# Reading a nanobody interface on the ATP synthase epsilon subunit

The surface in question is mostly strand, with loops along its edges. Greasy side chains (leucine, isoleucine, valine) form patches on it, polar ones sit between them, and acidic ones lie towards the rim. It belongs to the F1 epsilon subunit of ATP synthase from Candidatus Trichorickettsia mobilis, part of the rotating stalk of the enzyme that makes ATP. The binder covering it is a nanobody, a single antibody domain that makes contact largely through three loops, CDR1, CDR2 and CDR3.

Every structure and every verdict on binding here comes from computer prediction; nothing has been measured at the bench.

Target sequence: MDKKATILVNIVTPTSLLVSCQASMVIIPGEEGEFGVLPRHMLLISNLSAGIVKITKNGDILRYFVDGGIAQVTETAVNILTEFSVNLAVEQKNIIIEKINNYKAELEKANDQLYMDLICSNIARYEAMLRYIRQ

Starting binder sequence: EVQLQASGGGLVQPGGSLRLSCAASGITGTIVIMSWYRQAPGKQREVVATISPNGSTAYQDSVEGRFTISRDMAKNTVYLQMNSLKPEDTAVYFCNAIIYESSFRQYWGQGTQVTVSS

The predicted pose of the binder on its target:
Amino acid sequence: MDKKATILVNIVTPTSLLVSCQASMVIIPGEEGEFGVLPRHMLLISNLSAGIVKITKNGDILRYFVDGGIAQVTETAVNILTEFSVNLAVEQKNIIIEKINNYKAELEKANDQLYMDLICSNIARYEAMLRYIRQ
Amino acid sequence: EVQLQASGGGLVQPGGSLRLSCAASGITGTIVIMSWYRQAPGKQREVVATISPNGSTAYQDSVEGRFTISRDMAKNTVYLQMNSLKPEDTAVYFCNAIIYESSFRQYWGQGTQVTVSS
């Protein structure tokens, strides 16, 4: 059995290639539920929900929050296209709480409904991240 | 408005070849992924070939070695060369593009019928 079978994982945001690494497994937050990808997985394109991409690399599990997007899975690669992603290993709980509080303060001052909706969307995003970190 | 125009379908005998093309127009953003899907009668639409952002290609097992996807970045056009066609390849073929404008969005071309008659 070839223990060195890997699949290339890319997490792509509009501004950068956030992640590019070889993995033995990737767990993806699909629109209809979490699913796992091993090397040589069948060809698949799936919508993503907000959730955690879990990348198993050299026995470690890397955890990246993604806020929706699209996953393209091939036999040799997983390309995750998302507007927003952060590495949860380097995100500190207190910094996320501070961001939430700042958005809440901005909401108190906002007068424009479209801007208020954007602020609420960001609050929901960071509160979802916090739930994954608290677990 | 983004539009994908697919063409090249037709009727062919087993063992024959067809070349599909799909031209994208109205693009205000960046084409990230281009793919070909197919849908046979009574079946779900399935991806048969795709080009990744770095230009690498991937194929459904049933068509690998027989189909070739390629793209012309200057013309925003994707192609599907289909060789050694079999009756089970009979389907409506759709092109698909994932384009980033203000978000990642999928766009679909109208289908083109491929019929491989025994």

Residues are numbered sequentially along each chain, not by an antibody scheme. In the starting model, CDR3 does much of the greasy work: the binder's Phe104 lies against the target's Pro14, Leu81 and Thr82, Tyr100 covers Pro14, and Ile98 meets Ile70. From CDR1, Val32 and Ile33 reach Leu81. From CDR2, Thr50 and Ser52 hydrogen-bond to the target's Gln72, and Ala58 touches Thr74. The binder's Asp61 and Glu64 sit near the target's Glu75, an uncomfortable meeting of like charges.

This starting design is our first template. Each candidate is compared with the current template, and replaces it only if predicted to bind better.

## Isoleucine 33 to methionine, serine 35 to tyrosine, tyrosine 100 to glutamine

Does replacing isoleucine 33 with methionine, serine 35 with tyrosine and tyrosine 100 with glutamine strengthen the binding of the binder to the target?

Prediction: No, binding gets much weaker, and the template stays. In the template, Ile33 packs against the target's Gln72 and Leu81, Ser35 makes only slight contact with Ile45, and Tyr100 covers Pro14. The model finds no dependable placement for the candidate, so there are no new contacts to read. One possible reason is that tyrosine is too bulky for the spot where Ser35 sits, but the three replacements cannot be separated.

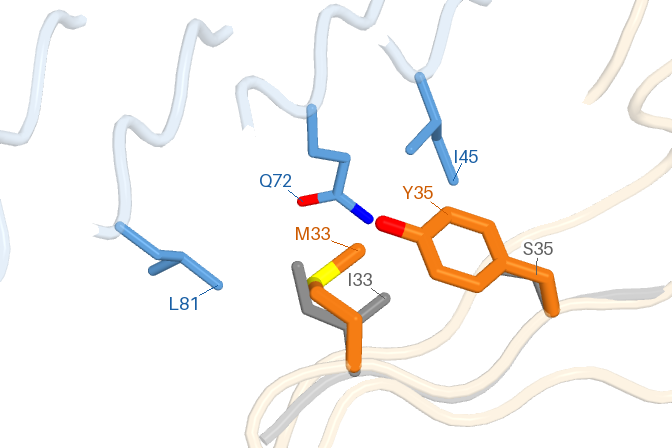
Isoleucine 33 to methionine and serine 35 to tyrosine, with old side chains in gray, new ones in orange, and the target's Ile45, Gln72 and Leu81 in blue. Only one of the repeated predictions is pictured each time, with dashes for its possible hydrogen bonds; a bond that most other predictions lack is treated as absent in the text.

## Phenylalanine 104 to histidine

Say we engineer phenylalanine 104 to histidine into the binder. Gain, loss, or no real change in binding?

Prediction: Loss, and a large one; the template stays. This is a single replacement, so the result belongs to position 104 in CDR3. Phe104 rests on the target's Pro14, Leu81 and Thr82, and with histidine the model no longer settles on a trustworthy pose. Histidine is aromatic too, but smaller and more polar, which probably suits this greasy patch poorly.

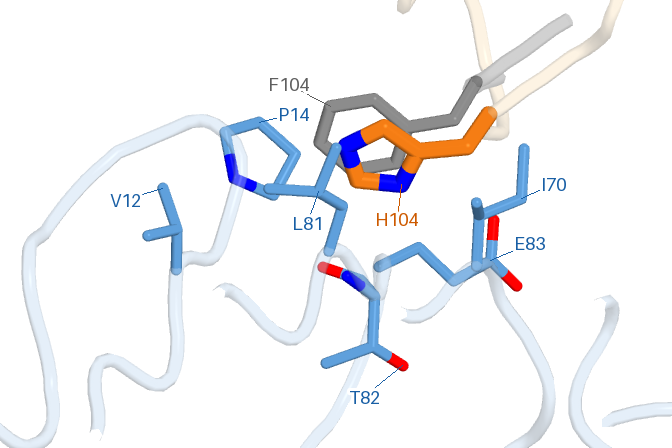
Phenylalanine 104 to histidine, shown with the target's Val12, Pro14, Ile70, Leu81, Thr82 and Glu83.

## Valine 32 to glycine, alanine 58 to glutamine, phenylalanine 104 to tryptophan

What is the expected binding outcome of valine 32 to glycine, alanine 58 to glutamine and phenylalanine 104 to tryptophan?

Prediction: Probably much improved binding, and this candidate becomes the template. Trp104 keeps the old contacts with the target's Pro14, Leu81 and Thr82, adds Val12, Thr13 and Ile70, and its side chain hydrogen-bonds to the backbone of Thr82. Gln58, in CDR2, packs on Leu8 and hydrogen-bonds to Thr76, where Ala58 only touched Thr74. Gly32 gives up most of the contact with Leu81.

The whole pose shifts as well. The binder's Ser35 now hydrogen-bonds to Gln72, while Thr50 and Ser52 lose their bonds to it, and Glu64 moves away from the target's Glu75. Tryptophan's larger greasy surface likely contributes, though the three replacements share the credit.

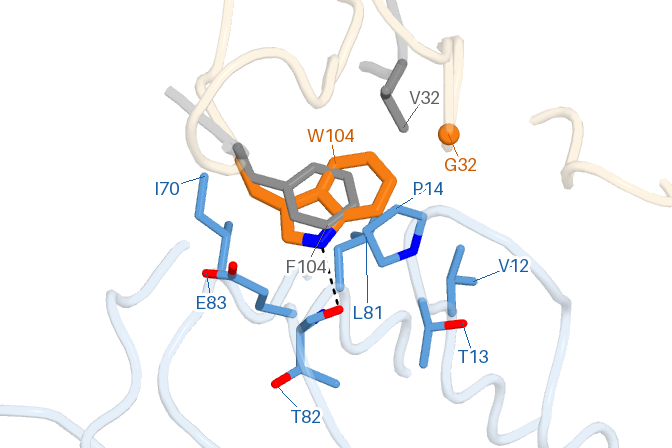
Phenylalanine 104 to tryptophan and valine 32 to glycine, shown with the target's Val12, Thr13, Pro14, Ile70, Leu81, Thr82 and Glu83.

## Isoleucine 33 to valine, serine 52 to glutamate, tyrosine 100 to glycine

Consider isoleucine 33 to valine, serine 52 to glutamate and tyrosine 100 to glycine. Do they raise, lower, or preserve binding to the target?

Prediction: They lower it, by a wide margin, so the template stays. Ile33 packs on the target's Asn79 and Leu81; the shorter valine touches Gln72 instead. Ser52 hydrogen-bonds to Asn10, whereas Glu52 bonds to Gln72 in a shifted pose. Tyr100 packs on Pro14 and Glu83 and hydrogen-bonds to Glu83, and glycine keeps only a trace of this. With no side chain, glycine can hardly cover Pro14, which may be part of the loss.

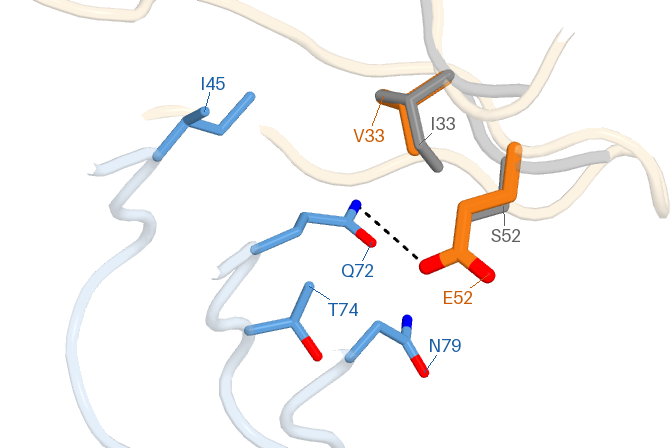
Isoleucine 33 to valine and serine 52 to glutamate, shown with the target's Ile45, Gln72, Thr74 and Asn79.

## Threonine 50 to valine, proline 53 to alanine, isoleucine 98 to phenylalanine

Would threonine 50 to valine, proline 53 to alanine and isoleucine 98 to phenylalanine help or hurt the interaction with the target?

Prediction: Hurt, severely; the template stays. Two of these positions are in CDR2: Thr50 has only passing contact with the target's Gln72 and Asn79, and Pro53 packs on Val12. Ile98, in CDR3, packs on Ile70 and Leu81. The candidate yields no reliable pose. Phenylalanine may be too large for the space isoleucine fills, but the grouped result cannot confirm that.

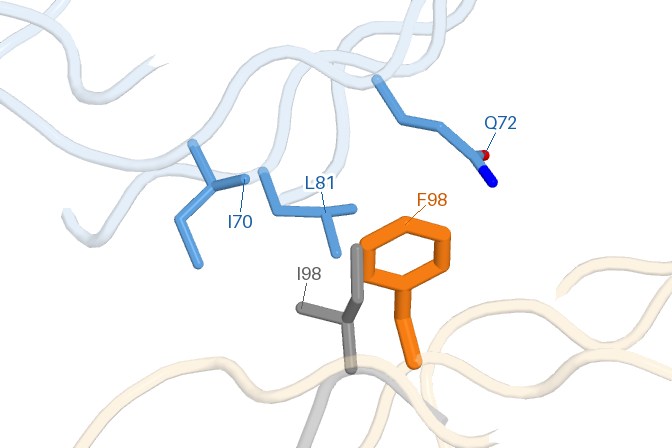
Isoleucine 98 to phenylalanine, shown with the target's Ile70, Gln72 and Leu81.

## Threonine 30 to isoleucine, serine 52 to alanine, tryptophan 104 to phenylalanine

Does replacing threonine 30 with isoleucine, serine 52 with alanine and tryptophan 104 with phenylalanine strengthen the binding of the binder to the target?

Prediction: No, binding gets weaker, and the template stays. Ile30, in CDR1, does gain packing on the target's Pro14. Against that, Ala52 loses the hydrogen bond to Asn10, and Phe104 loses Val12, Thr13 and the bond to the backbone of Thr82. Phenylalanine is smaller than tryptophan and its side chain cannot hydrogen-bond in the same way, a likely part of the cost.

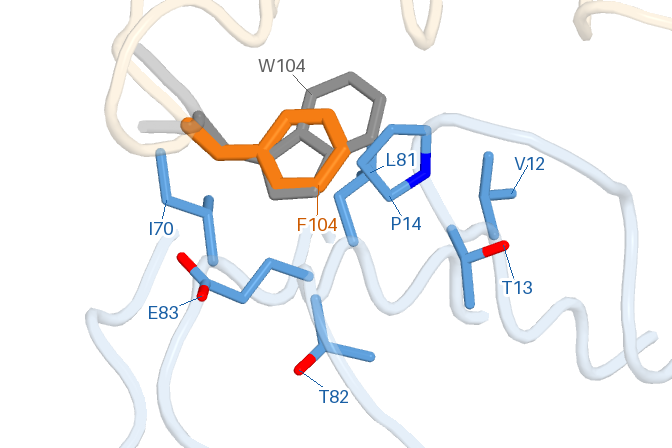
Tryptophan 104 to phenylalanine, shown with the target's Val12, Thr13, Pro14, Ile70, Leu81, Thr82 and Glu83.

## Serine 35 to glycine, serine 102 to arginine, glutamine 106 to valine

Say we engineer serine 35 to glycine, serine 102 to arginine and glutamine 106 to valine into the binder. Gain, loss, or no real change in binding?

Prediction: No real change, so the template stays. Gly35 loses the hydrogen bond to the target's Gln72, but the binder's Asn96 now makes one to the same residue, which may balance the account. Val106 keeps Ile45 and adds Ile70. Arg102, despite its positive charge, gets no closer to Glu83 than the serine did.

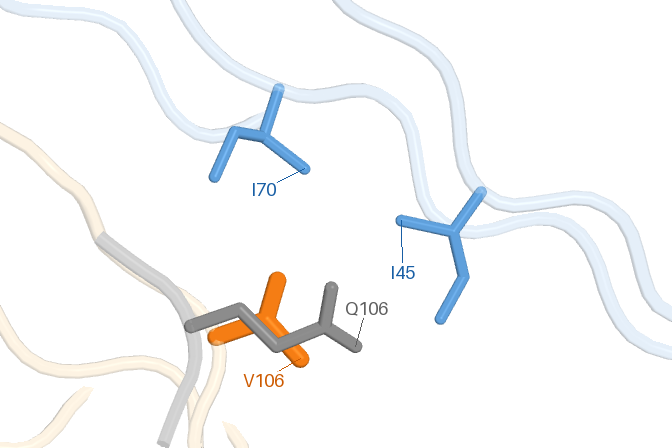
Glutamine 106 to valine, shown with the target's Ile45 and Ile70.

## Glycine 32 to serine, glutamine 58 to leucine, glutamine 106 to phenylalanine

What is the expected binding outcome of glycine 32 to serine, glutamine 58 to leucine and glutamine 106 to phenylalanine?

Prediction: Probably much diminished binding; the template stays. Gly32 lies close to the target's Leu81, Gln58 packs on Leu8 and hydrogen-bonds to Thr76, and Gln106 packs on Ile45. No pose emerges that the model trusts. Leucine cannot make the hydrogen bond that Gln58 makes, which may matter, but any of the three could be to blame.

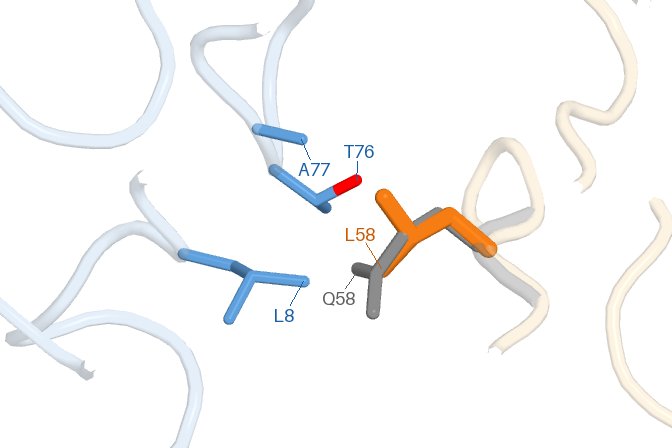
Glutamine 58 to leucine, shown with the target's Leu8, Thr76 and Ala77.

## Isoleucine 98 to threonine, tyrosine 100 to valine, tryptophan 104 to phenylalanine

Consider isoleucine 98 to threonine, tyrosine 100 to valine and tryptophan 104 to phenylalanine. Do they raise, lower, or preserve binding to the target?

Prediction: They lower it greatly, and the template stays. All three sit in CDR3, where Ile98 packs on the target's Ile70 and Leu81, Tyr100 on Pro14 and Glu83, and Trp104 across the wider greasy patch. The model cannot place the candidate with any assurance. Threonine is more polar than isoleucine and so a poorer match for Ile70 and Leu81, one plausible factor among three.

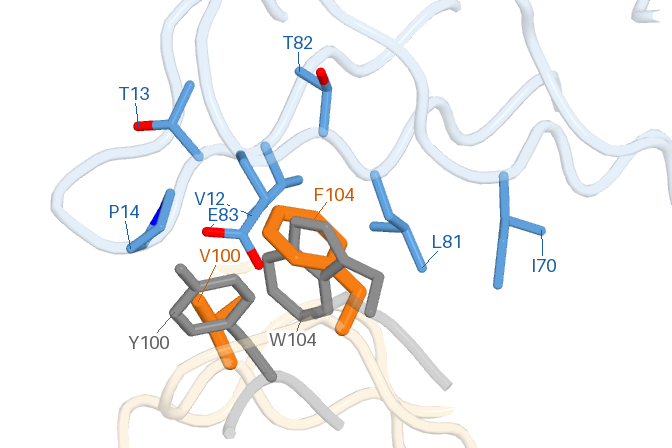
Tryptophan 104 to phenylalanine and tyrosine 100 to valine, shown with the target's Val12, Thr13, Pro14, Ile70, Leu81, Thr82 and Glu83.

## Serine 52 to leucine

Would serine 52 to leucine help or hurt the interaction with the target?

Prediction: Help, plainly, and this candidate becomes the template. It is a single replacement in CDR2, so the gain belongs to it. Ser52 hydrogen-bonds to the target's Asn10; Leu52 gives up that bond and packs on Asn10 and Leu17 instead. Gln58 now hydrogen-bonds to Asn79, while Ile33 loses Asn79 and Trp104 loses Val12. A greasy side chain beside Leu17 probably repays the lost bond.

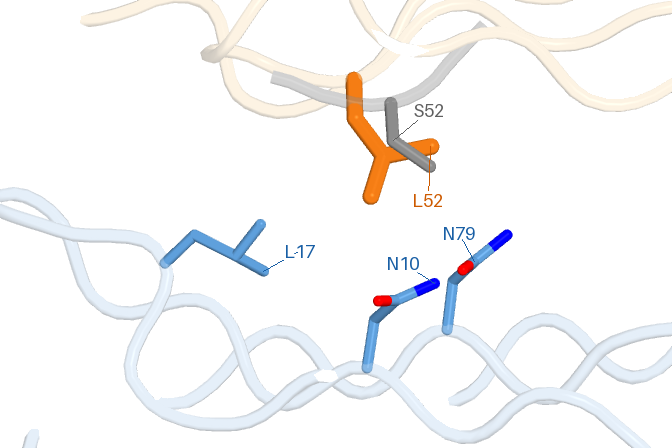
Serine 52 to leucine, shown with the target's Asn10, Leu17 and Asn79.

## Leucine 52 to isoleucine, serine 103 to glycine, arginine 105 to lysine

Does replacing leucine 52 with isoleucine, serine 103 with glycine and arginine 105 with lysine strengthen the binding of the binder to the target?

Prediction: No, binding stays about the same, and so does the template. Ile52 still packs on the target's Leu17 but loses Asn10. Gly103 drops a faint contact with Glu83, and Lys105 stays as marginal to Ile70 as the arginine was. Isoleucine is as greasy as leucine and similar in size, which may be why the exchange costs little.

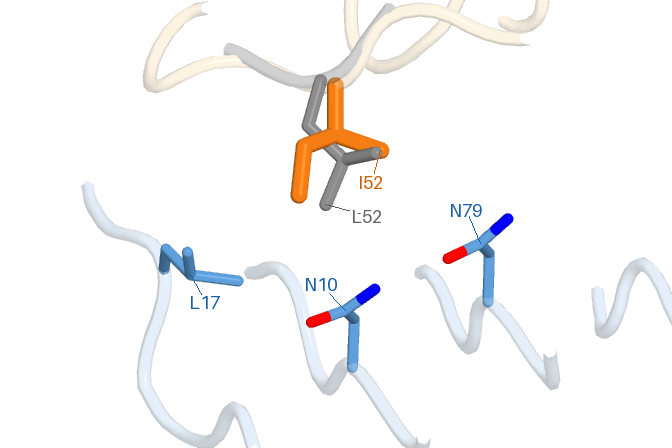
Leucine 52 to isoleucine, shown with the target's Asn10, Leu17 and Asn79.

## Glutamine 106 to glutamate

Say we engineer glutamine 106 to glutamate into the binder. Gain, loss, or no real change in binding?

Prediction: No real change; the template stays. At the end of CDR3, Glu106 packs on the target's Ile45 just as Gln106 does, though the binder's Tyr37 loses its own touch on Ile45. The two side chains are nearly the same size, which probably explains the shared contact. The added negative charge appears to be tolerated.

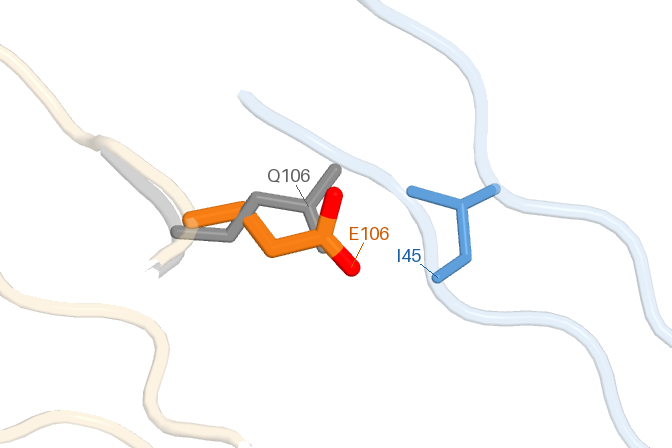
Glutamine 106 to glutamate, shown with the target's Ile45.

## Proline 53 to isoleucine

What is the expected binding outcome of proline 53 to isoleucine?

Prediction: Probably unchanged binding, so the template stays. Pro53, in CDR2, packs on the target's Val12. Ile53 keeps that contact and adds Ser16, but the neighbouring Leu52 loses Leu17. The gain and the loss may roughly cancel.

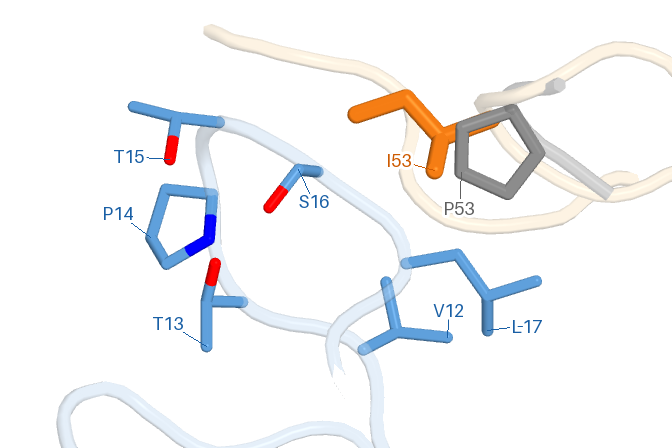
Proline 53 to isoleucine, shown with the target's Val12, Thr13, Pro14, Thr15, Ser16 and Leu17.

## Arginine 105 to lysine

Consider arginine 105 to lysine. Does it raise, lower, or preserve binding to the target?

Prediction: It preserves it, and the template stays. Arg105 only grazes the target's Ile70, and so does Lys105. Both carry a positive charge, and with so little contact at stake, little change is to be expected.

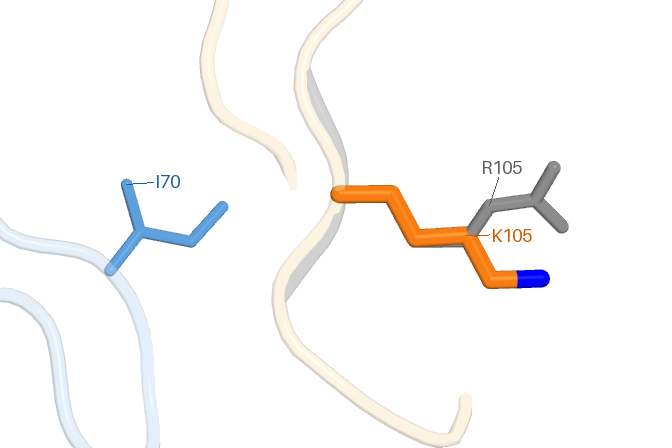
Arginine 105 to lysine, shown with the target's Ile70.

## Isoleucine 33 to leucine, proline 53 to isoleucine, tyrosine 100 to valine

Would isoleucine 33 to leucine, proline 53 to isoleucine and tyrosine 100 to valine help or hurt the interaction with the target?

Prediction: Neither, really; the template stays. Leu33 keeps the target's Gln72 and Leu81 and adds Asn79. Ile53 spreads over Val12, Pro14, Thr15 and Ser16. Val100, though smaller than tyrosine, still packs on Pro14 and Glu83. Elsewhere the binder's Tyr37 loses Ile45, Val47 loses Leu43, and Trp104 trades Thr13 for Gly69. All three newcomers are greasy, which may be why the patch stays covered.

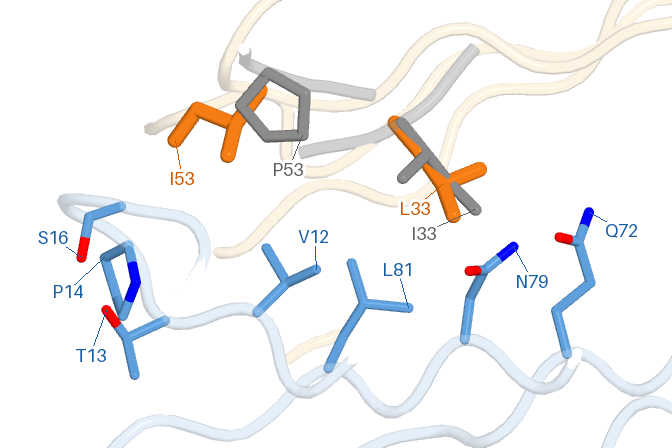
Proline 53 to isoleucine and isoleucine 33 to leucine, shown with the target's Val12, Thr13, Pro14, Ser16, Gln72, Asn79 and Leu81.

## Serine 103 to histidine

Does replacing serine 103 with histidine strengthen the binding of the binder to the target?

Prediction: No, binding stays about the same, and the template stays. Ser103, in CDR3, is only loosely in touch with the target's Glu83, and His103 makes no lasting contact at all. Losing so slight a contact probably matters little.

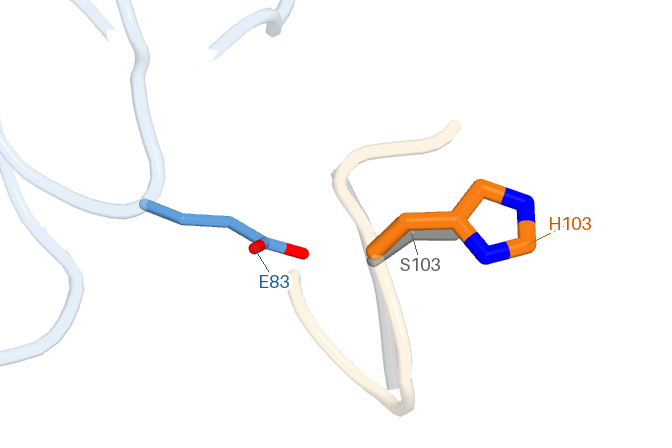
Serine 103 to histidine, shown with the target's Glu83.

## Serine 35 to leucine, tryptophan 104 to histidine, glutamine 106 to glycine

Say we engineer serine 35 to leucine, tryptophan 104 to histidine and glutamine 106 to glycine into the binder. Gain, loss, or no real change in binding?

Prediction: Loss, and a heavy one; the template stays. Ser35 hydrogen-bonds to the target's Gln72, Trp104 packs on Thr13, Pro14, Ile70, Leu81 and Thr82, and Gln106 packs on Ile45. The candidate has no pose worth reading. Histidine offers much less greasy surface than tryptophan, a likely contributor, though the other two replacements may add to the damage.

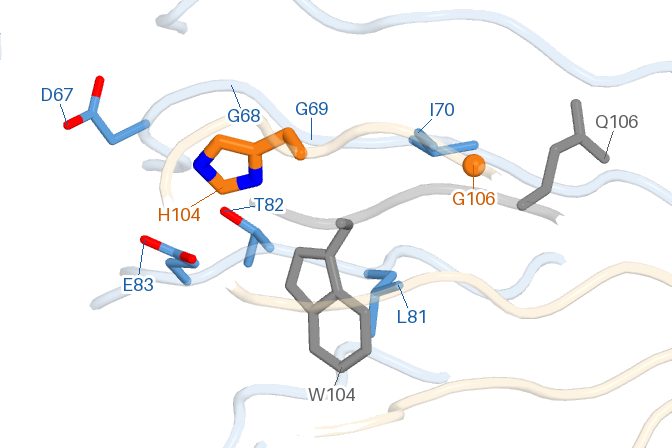
Tryptophan 104 to histidine and glutamine 106 to glycine, shown with the target's Asp67, Gly68, Gly69, Ile70, Leu81, Thr82 and Glu83.

## Isoleucine 33 to alanine, glutamine 58 to lysine, tryptophan 104 to tyrosine

What is the expected binding outcome of isoleucine 33 to alanine, glutamine 58 to lysine and tryptophan 104 to tyrosine?

Prediction: Probably diminished binding, so the template stays. Ala33 loses the target's Gln72 and nearly all of Leu81. Lys58 swaps the hydrogen bond to Asn79 for packing on Thr76. Tyr104 keeps Pro14, Ile70, Leu81 and Thr82 but loses Thr13 and the bond to the backbone of Thr82. Alanine and tyrosine are both smaller than what they replace, which may leave the greasy patch less well covered.

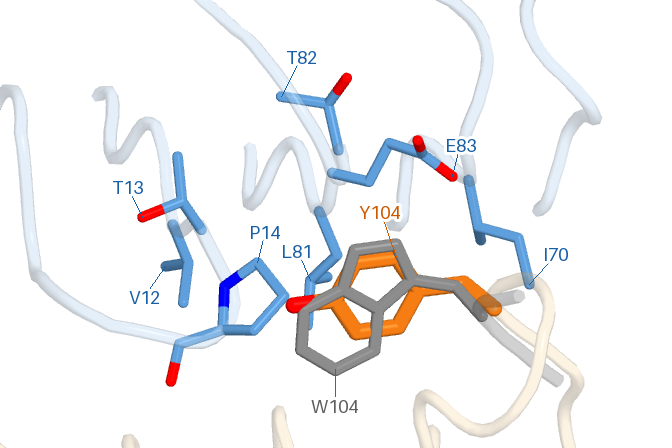
Tryptophan 104 to tyrosine, shown with the target's Val12, Thr13, Pro14, Ile70, Leu81, Thr82 and Glu83.

## The design that stands at the end

The best design overall is the template set by serine 52 to leucine. It carries glycine 32, leucine 52, glutamine 58 and tryptophan 104, and is predicted to bind far better than the starting design. In its model, the binder's Asp61 also forms a salt bridge with the target's Arg40.

Final binder sequence: EVQLQASGGGLVQPGGSLRLSCAASGITGTIGIMSWYRQAPGKQREVVATILPNGSTQYQDSVEGRFTISRDMAKNTVYLQMNSLKPEDTAVYFCNAIIYESSWRQYWGQGTQVTVSS

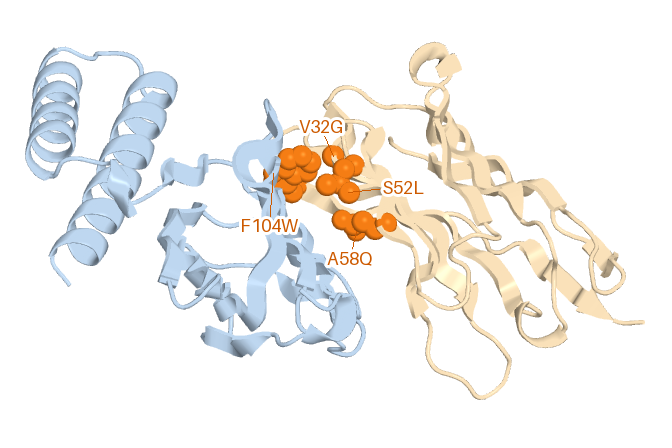
The whole final complex, with the target in pale blue, the binder in pale orange, and the side chains that differ from the start as orange spheres.

## What this target wants from a binder

What, then, do the predictions favor? Above all, a large aromatic side chain at position 104, over the target's Pro14, Ile70, Leu81 and Thr82. Tryptophan is the preferred choice. Phenylalanine and tyrosine appear only in weaker groups once tryptophan is in place, and histidine fails even as a single replacement for phenylalanine.

Position 52 favors a greasy side chain near Leu17. Leucine is the best supported, since it was tested alone, and isoleucine seems acceptable. Alanine and glutamate there appear only in groups that lose.

Around these, the evidence is softer. Position 98 seems to want isoleucine against Ile70 and Leu81, as both phenylalanine and threonine fall in losing groups. Position 33 seems to want a full-sized greasy side chain: leucine is tolerated, while methionine, valine and alanine all sit in losing groups. Position 35 seems to want something small, since glycine passes while tyrosine and leucine accompany large losses. Position 58 keeps glutamine, which can hydrogen-bond; leucine and lysine both come with losses. Position 100 seems to need some side chain over Pro14, and valine can serve.

Other positions look forgiving. Position 53 accepts isoleucine, 105 accepts lysine, and 103 accepts glycine or histidine. Position 106 accepts valine or glutamate, though phenylalanine and glycine there belong to losing groups.

The predictions therefore advise against shrinking or polarizing the greasy core, and against adding bulk at position 35. Where replacements came together, these lessons remain suggestions until each is tested alone.